# Changing the side chains of a minibinder against a DUF1330 protein

The target is a DUF1330 domain-containing protein from a SAR86 cluster bacterium.

Target sequence: MSDKDKPVYLVANLAVKDLEDFIQRYGAGVMPQLQKAGAEILAAAQPQLLEGNQGINRTVLIRFPNADIANNWYSSEEYQPLKNLRINELTTSGSAVFVEAFDPDAT

Starting binder sequence: NEKEKKKKLKAAKKIVKEAKKLFDKGDDDNEEQLKKAKKIIKKNAPKPYSDDEYNVMTWFIKFALAMDPDDPDAVAKLLVKAYFDDN

Co-folded model of the target and the binder:
């Protein structure tokens, strides 16, 4: 049973078209929103492919304090222009998912 | 003007170079690295900024260097455009 206060991770796998354009137009805008949300960027790099097919060139891992905060940010009016820019212009494909933190002590 | 633009870029290059050296060394945990990087920005910024702005810049630089590790000069130009330019 999930705890309401359990951290939530955003895992984004992206095929970024132009890396500097992405950092400038998306990255610079989203940083203050993530800071206000109390989020923490845990990884943002080219993934090392271990198996399967490679269709992405960047993986981003972000921890949010809980599901409510993560979902409120993702659906927020202030994020939508950046989300649409990322999806429609800055990447050719990708995925973004929320995953709850694993807690081995949870019952 | 051109003199002000050169000053901003020189400051950004110094900041990014020192921050990259700090992050690549990997001696500190994430919180301590961000604290040290914030001090580098405050020391070298072309003008004073608020504490919240320094925090955002710290995150931006670490994010940008993680995304584009082989081109710190490009990251410096992005820092200028995102935060040091007047617009």
């Amino acid at each position: 049973m999930s705890d309401k206060d359990k951290p939530v991770y955003l895992v984004a796998n992206l095929a970024v078209k132009d890396l500097e354009d992405f950092i400038q137009r998306y990255g610079a805008g989203v940083m203050p929103q993530l800071q206000k949300a109390g989020a923490e960027i845990l990884a943002a790099a080219q993934p090392q492919l271990l198996e399967g097919n490679q269709g992405i060139n960047r993986t981003v891992l972000i921890r949010f304090p809980n599901a409510d905060i993560a979902n409120n940010w993702y659906s927020s009016e202030e994020y939508q222009p950046l989300k649409n820019l990322r999806i429609n212009e800055l990447t050719t494909s990708g995925s973004a998912v929320f995953v709850e933190a694993f807690d081995p002590d949870a019952t | 003007n051109e003199k002000e633009k050169k000053k901003k870029l020189k400051a950004a290059k110094k900041i990014v170079k020192e921050a990259k050296k700090l992050f690549d060394k990997g001696d500190d945990d994430n919180e301590e690295q961000l604290k040290k990087a914030k001090k580098i920005i405050k020391k070298n910024a072309p003008k004073p900024y608020s504490d919240d702005e320094y925090n955002v810049m710290t995150w931006f630089i670490k994010f940008a260097l993680a995304m584009d590790p082989d081109d710190p000069d490009a990251v410096a130009k992005l820092l200028v455009k995102a935060y040091f330019d007047d617009n």

All structures and binding outcomes described here were predicted by computation, and none was measured in an experiment.

## 1. A64F

With A64F, in the binder's third helix, predicted affinity was much lower than for the starting design, which served as the first reference. A64 had rested against I23 in a target helix. The new design had no reliably predicted binding pose, so its contacts could not be read. A plausible explanation is that a gap suited to alanine's methyl group had no room for a phenyl ring. The change was dropped.

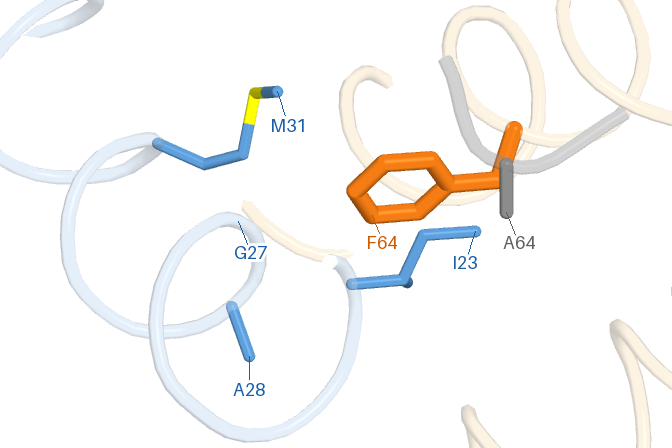
Binder change A64F near target I23, G27, A28 and M31, with the old side chain in gray, the new one in orange and the target's residues in blue. Only one of the repeated predictions is pictured each time, with dashes for its possible hydrogen bonds; the discussion ignores those that don't recur across predictions.

## 2. A66M and M67Q

Making A66M and M67Q together, also in the third helix, gave much lower predicted affinity. Binder M67 had nestled among target L19, F22, I23, A44 and R58, and its backbone had made hydrogen bonds to R58 and to the backbone of A44. Q67 still touched L19, I23 and A44 and hydrogen-bonded to the A44 backbone, but it lost F22 and R58. Next door, M66 reached target I41 and A43, whereas alanine had touched A44. Binder A74 and L78 also lost contact with target E20.

Placing a polar amide in a largely hydrophobic pocket may have been costly, but this design could not separate the two changes. Neither was kept.

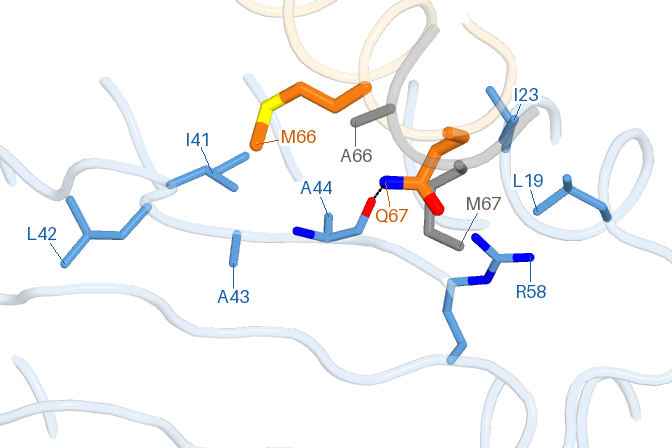
Binder changes M67Q and A66M beside target L19, I23, I41, A43, A44 and R58.

## 3. M67R

Predicted affinity was also far lower with M67R alone, and no binding pose could be assigned with confidence. Methionine is flexible and nonpolar, which suits the pocket lined by target L19, F22 and I23. Arginine probably brought a charge that was hard to bury there, with the added problem of the positive target R58 nearby. The reference kept M67.

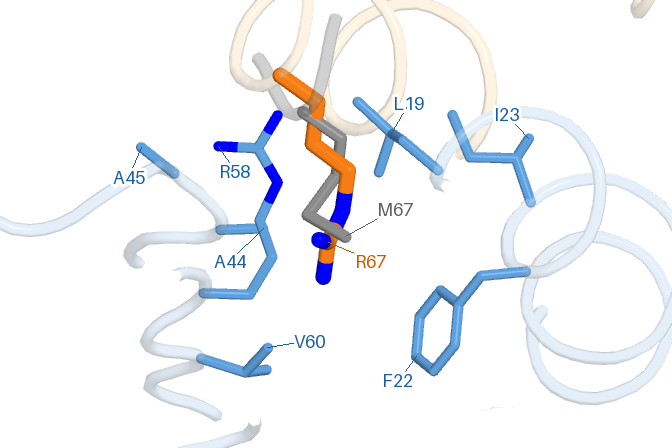
Binder change M67R among target L19, F22, I23, A44 and R58.

## 4. V56T and M67E

The pair V56T and M67E left predicted affinity far below the reference. Binder V56, earlier in the third helix, had lain against target P32, but the new pose was too uncertain to show what either replacement did. Glutamate might seem a good partner for target R58, yet it would also have to sit among the hydrophobic neighbours of M67. The pattern across glutamine, arginine and glutamate suggested a need for a nonpolar side chain at position 67, though V56T could have contributed here. Both changes were discarded.

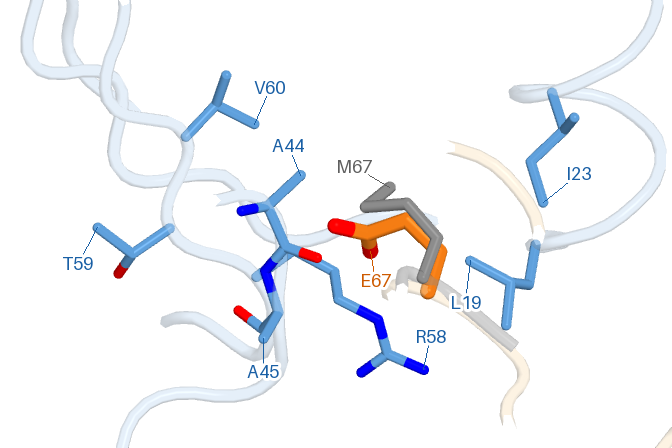
Binder change M67E, with the variant laid onto the earlier design's pose, near target L19, I23, A44 and R58.

## 5. N30F

N30F, in the binder's second helix, lowered predicted affinity. N30 had formed a hydrogen bond with E40 on a target strand, while F30 merely lay against that residue. An amide can donate a hydrogen bond and a phenyl ring cannot, so the missing bond was the likely cost. The starting design remained the reference.

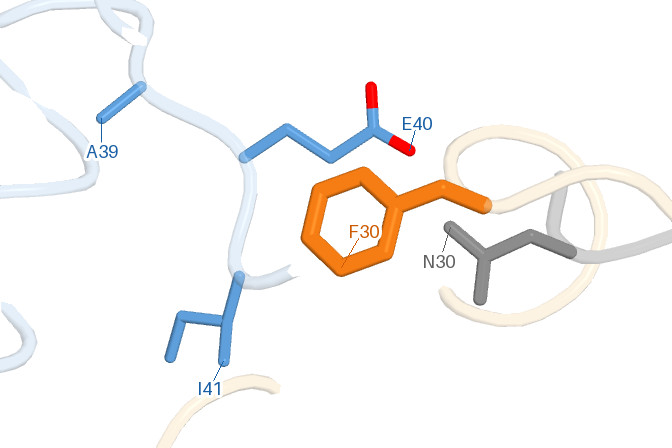
Binder change N30F next to target A39, E40 and I41.

## 6. W59Y

Predicted affinity was higher with W59Y, in the binder's third helix. W59 had contacted target M31, L34, Q35, A39 and I41. Tyrosine gave up I41 but kept the rest, and added a hydrogen bond to the backbone of A39, in a target loop. The smaller ring apparently still covered the hydrophobic surface while offering a hydroxyl to the backbone at its edge.

Other contacts shifted too. Binder N55 now touched target Q35, binder A74 left target E20, and binder N30 rested against target E40 without its hydrogen bond. This design became the reference.

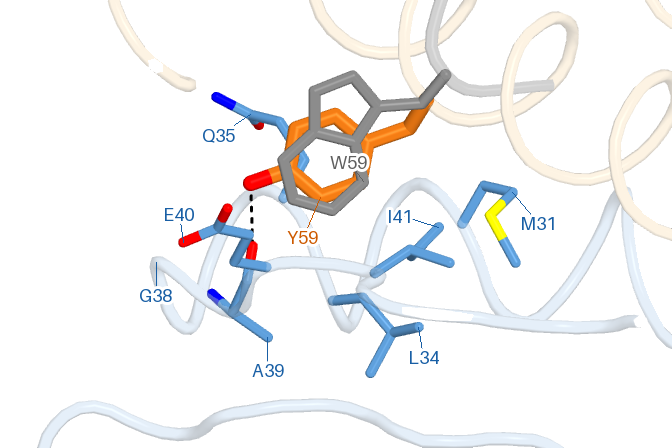
Binder change W59Y with target M31, L34, Q35, A39 and I41.

## 7. D52E and A66M

Adding D52E and A66M, both in the third helix, produced a design with higher predicted affinity. Binder D52 had made no lasting contact with the target, and E52 only grazed Q35. M66 kept alanine's contact with target A44 and extended across I41 and A43, while binder F63 lost contact with target F22.

A long nonpolar side chain suits this hydrophobic stretch of target strand, which made M66 the likelier source of the gain, although the pair did not isolate it. Since A66M was accommodated here with M67 intact, M67Q looked more responsible for the loss in design 2. Both changes joined W59Y in the new reference.

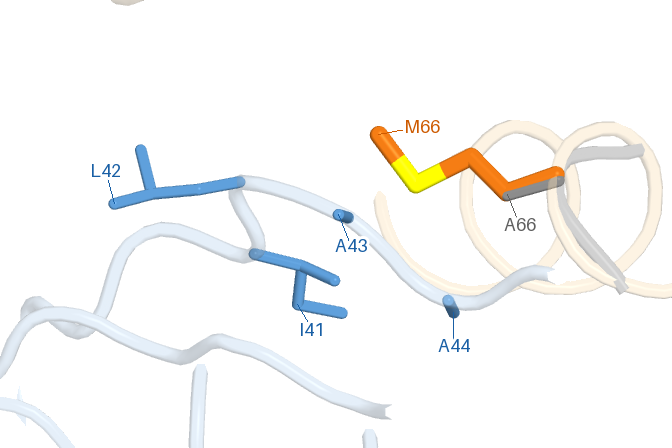
Binder change A66M alongside target I41, L42, A43 and A44.

## 8. N30F

On this reference, N30F left predicted affinity about the same. Both binder residues, N30 and F30, simply rested against target E40. In design 5 the same change had removed a hydrogen bond, but that bond was now already absent, which may explain why the penalty disappeared. The cost of a change can depend on the design it is made in.

New contacts from binder V56 to target Q35, and from binder F63 to target F22 and I23, brought no clear benefit. N30 was retained.

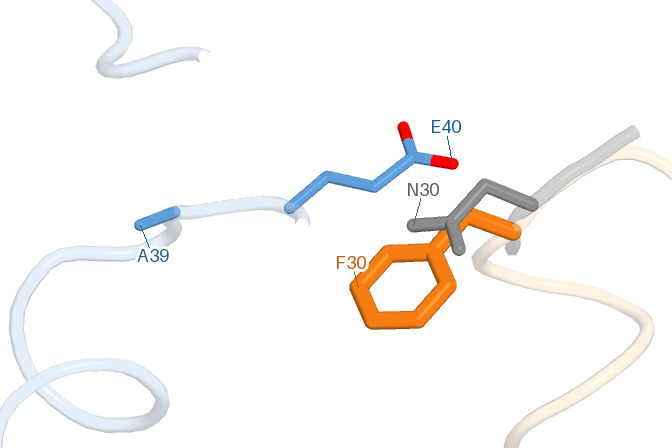
Binder change N30F beside target A39 and E40.

## 9. K62R

K62R made little difference to predicted affinity. At this position in the binder's third helix, lysine and arginine each only brushed target I41. Exchanging one long, positive side chain for another at the margin of the interface probably altered little that the target could sense. The reference stayed as it was.

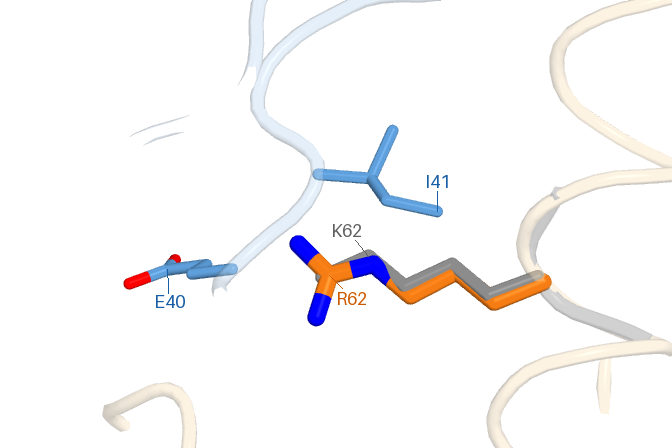
Binder change K62R near target E40 and I41.

## 10. N55K

Predicted affinity held roughly steady with N55K, in the third helix. Binder K55 leaned on target Q35 as asparagine had, and that neutral partner offered no salt bridge for the new charge. Binder V56, F63 and A64 picked up contacts with target Q35, F22 and I23, respectively, without an evident gain. The change was not carried forward.

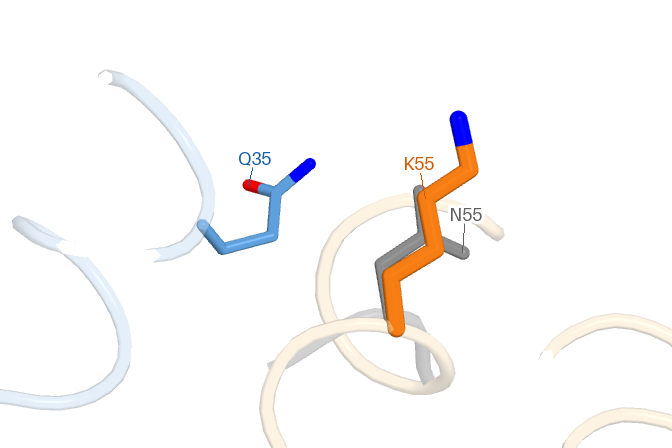
Binder change N55K next to target Q35.

## 11. V56T

V56T on its own left predicted affinity essentially unchanged. Threonine has nearly the same branched shape as valine, and binder T56 preserved the contacts with target M31 and P32. That tolerance pointed to M67E as the main problem in design 4, with the caveat that the reference had changed since then. V56 stayed.

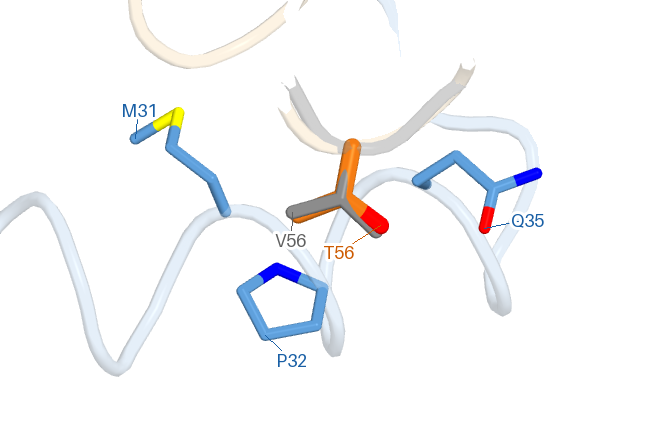
Binder change V56T with target M31, P32 and Q35.

## 12. Y83N

With Y83N, in the binder's fourth helix, predicted affinity was similar to that of the reference. Y83 had hydrogen-bonded to the backbone of target A28 in the starting design, but by now it only skimmed that residue. The shorter N83 made no persistent target contact, and binder V56 lost touch with target M31. The tyrosine was apparently contributing little at this stage. The change was set aside.

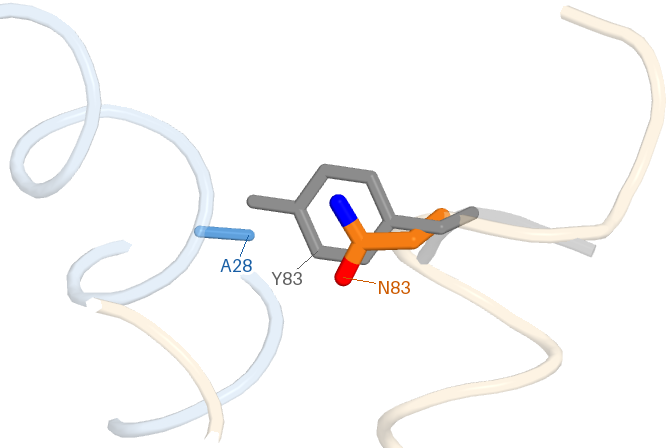
Binder change Y83N near target A28.

## 13. K81E

The charge reversal K81E, also in the fourth helix, had no clear effect on predicted affinity. Binder K81 had lain against target Q24, which the shorter glutamate hardly reached. Because glutamine is uncharged, there was no salt bridge to break, and the contact itself seemed dispensable. The reference kept K81.

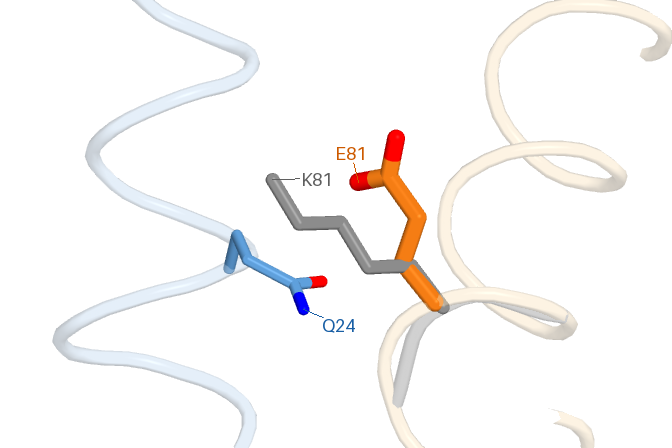
Binder change K81E beside target Q24.

## 14. E52D

Predicted affinity stayed about level when E52D restored the binder's original aspartate. The faint contact between binder E52 and target Q35 disappeared. This design retained M66 and undid only the other half of design 7, so it supported A66M as the main source of that gain. With nothing to favor the reversal, E52 remained.

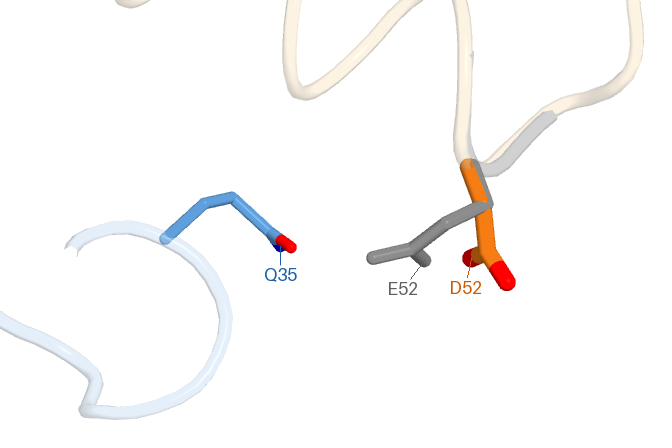
Binder change E52D near target Q35.

## 15. E52H

E52H likewise gave a predicted affinity close to the reference. Binder H52 only grazed target Q35, much as glutamate had. Aspartate, glutamate and histidine all behaved similarly, suggesting that position 52 lay too far toward the rim for its chemistry to matter much. Histidine was not adopted.

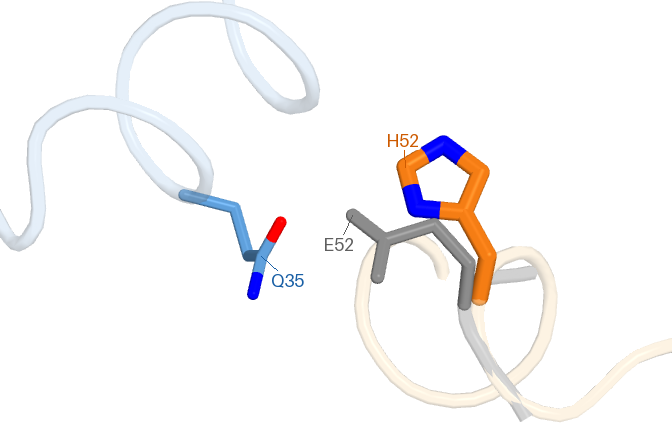
Binder change E52H next to target Q35.

## 16. Y59R

Y59R resulted in lower predicted affinity. Binder R59 touched target Q35 and hydrogen-bonded to it, but lost tyrosine's contacts with M31, L34 and A39, along with the bond to the A39 backbone. Binder N55 also came away from target Q35. The new polar contact evidently could not make up for a ring seated on a hydrophobic patch. The reference kept Y59.

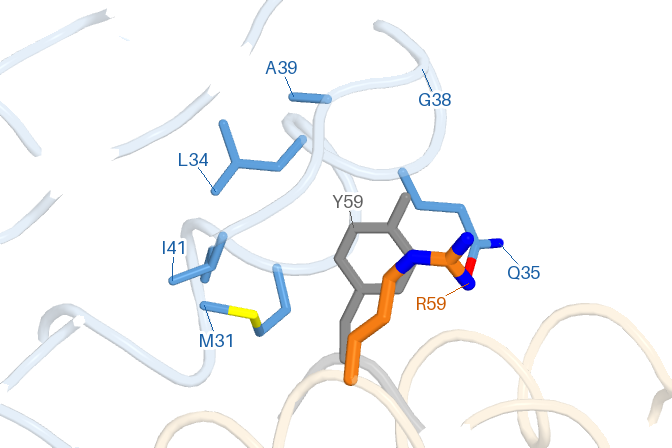
Binder change Y59R among target M31, L34, Q35, A39 and I41.

## 17. Y59E

Predicted affinity was lower with Y59E as well. Binder E59 touched only target M31, losing L34, Q35 and the contact and hydrogen bond with A39. Neighbouring binder F60 also lost its contact with target M31. Since both charges did worse than tyrosine, the likely shared cause was the loss of aromatic packing and the backbone hydrogen bond. The change was dropped.

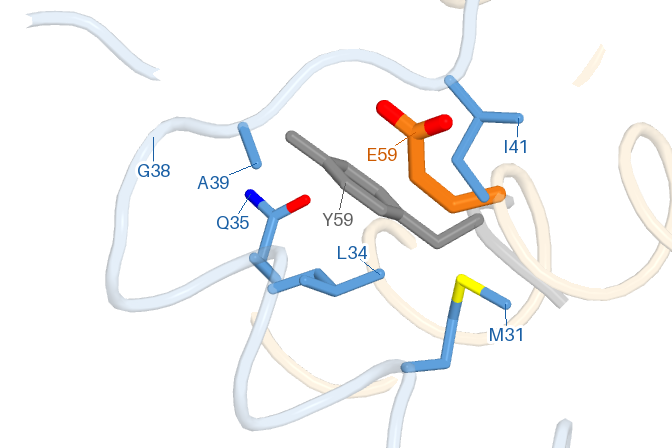
Binder change Y59E among target M31, L34, Q35, A39 and I41.

## The final design

Design 7 was the best overall, carrying D52E, W59Y and A66M. Its predicted affinity was much higher than that of the starting binder, and its interface was modelled with confidence.

Final binder sequence: NEKEKKKKLKAAKKIVKEAKKLFDKGDDDNEEQLKKAKKIIKKNAPKPYSDEEYNVMTYFIKFALMMDPDDPDAVAKLLVKAYFDDN

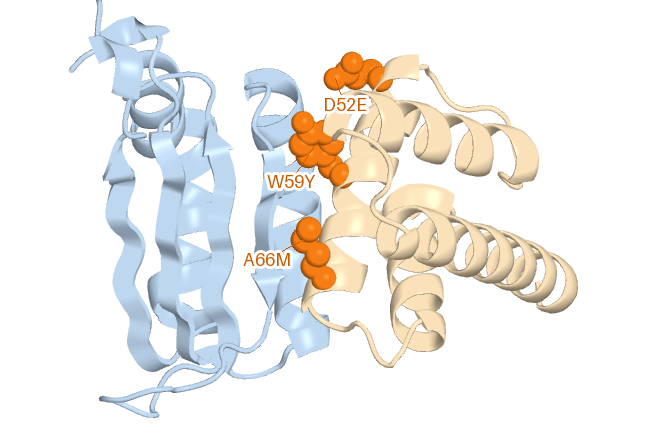
The whole final complex, with the target in pale blue, the binder in pale orange and the side chains that differ from the start as orange spheres.

## What the predictions favor against this target

The predictions favored a binder helix that laid nonpolar side chains across the target's helical surface and the adjoining strand. At binder position 59 they preferred tyrosine, which covered target M31 and L34 and hydrogen-bonded to the A39 backbone. At position 66 they favored methionine over alanine, reaching target I41, A43 and A44. At position 67 they favored keeping methionine against target L19, F22 and I23, with its backbone bonded to A44 and R58.

Binder F60 and F63 completed this hydrophobic face around target G27 and M31, and binder L78 lay against target E20, I23 and Q24. These residues were never varied, so their importance rested on contacts alone. Binder D68 and D71 remained near the like charge of target E20, and the effect of relieving that repulsion was also untested.

Binder positions 52, 55, 56, 62, 81 and 83 tolerated the replacements tried, and position 30 accepted phenylalanine once it had no hydrogen bond to lose. The changes the predictions argued against were a bulky ring in place of the small A64, a charged residue at position 59, and a polar or charged residue at position 67.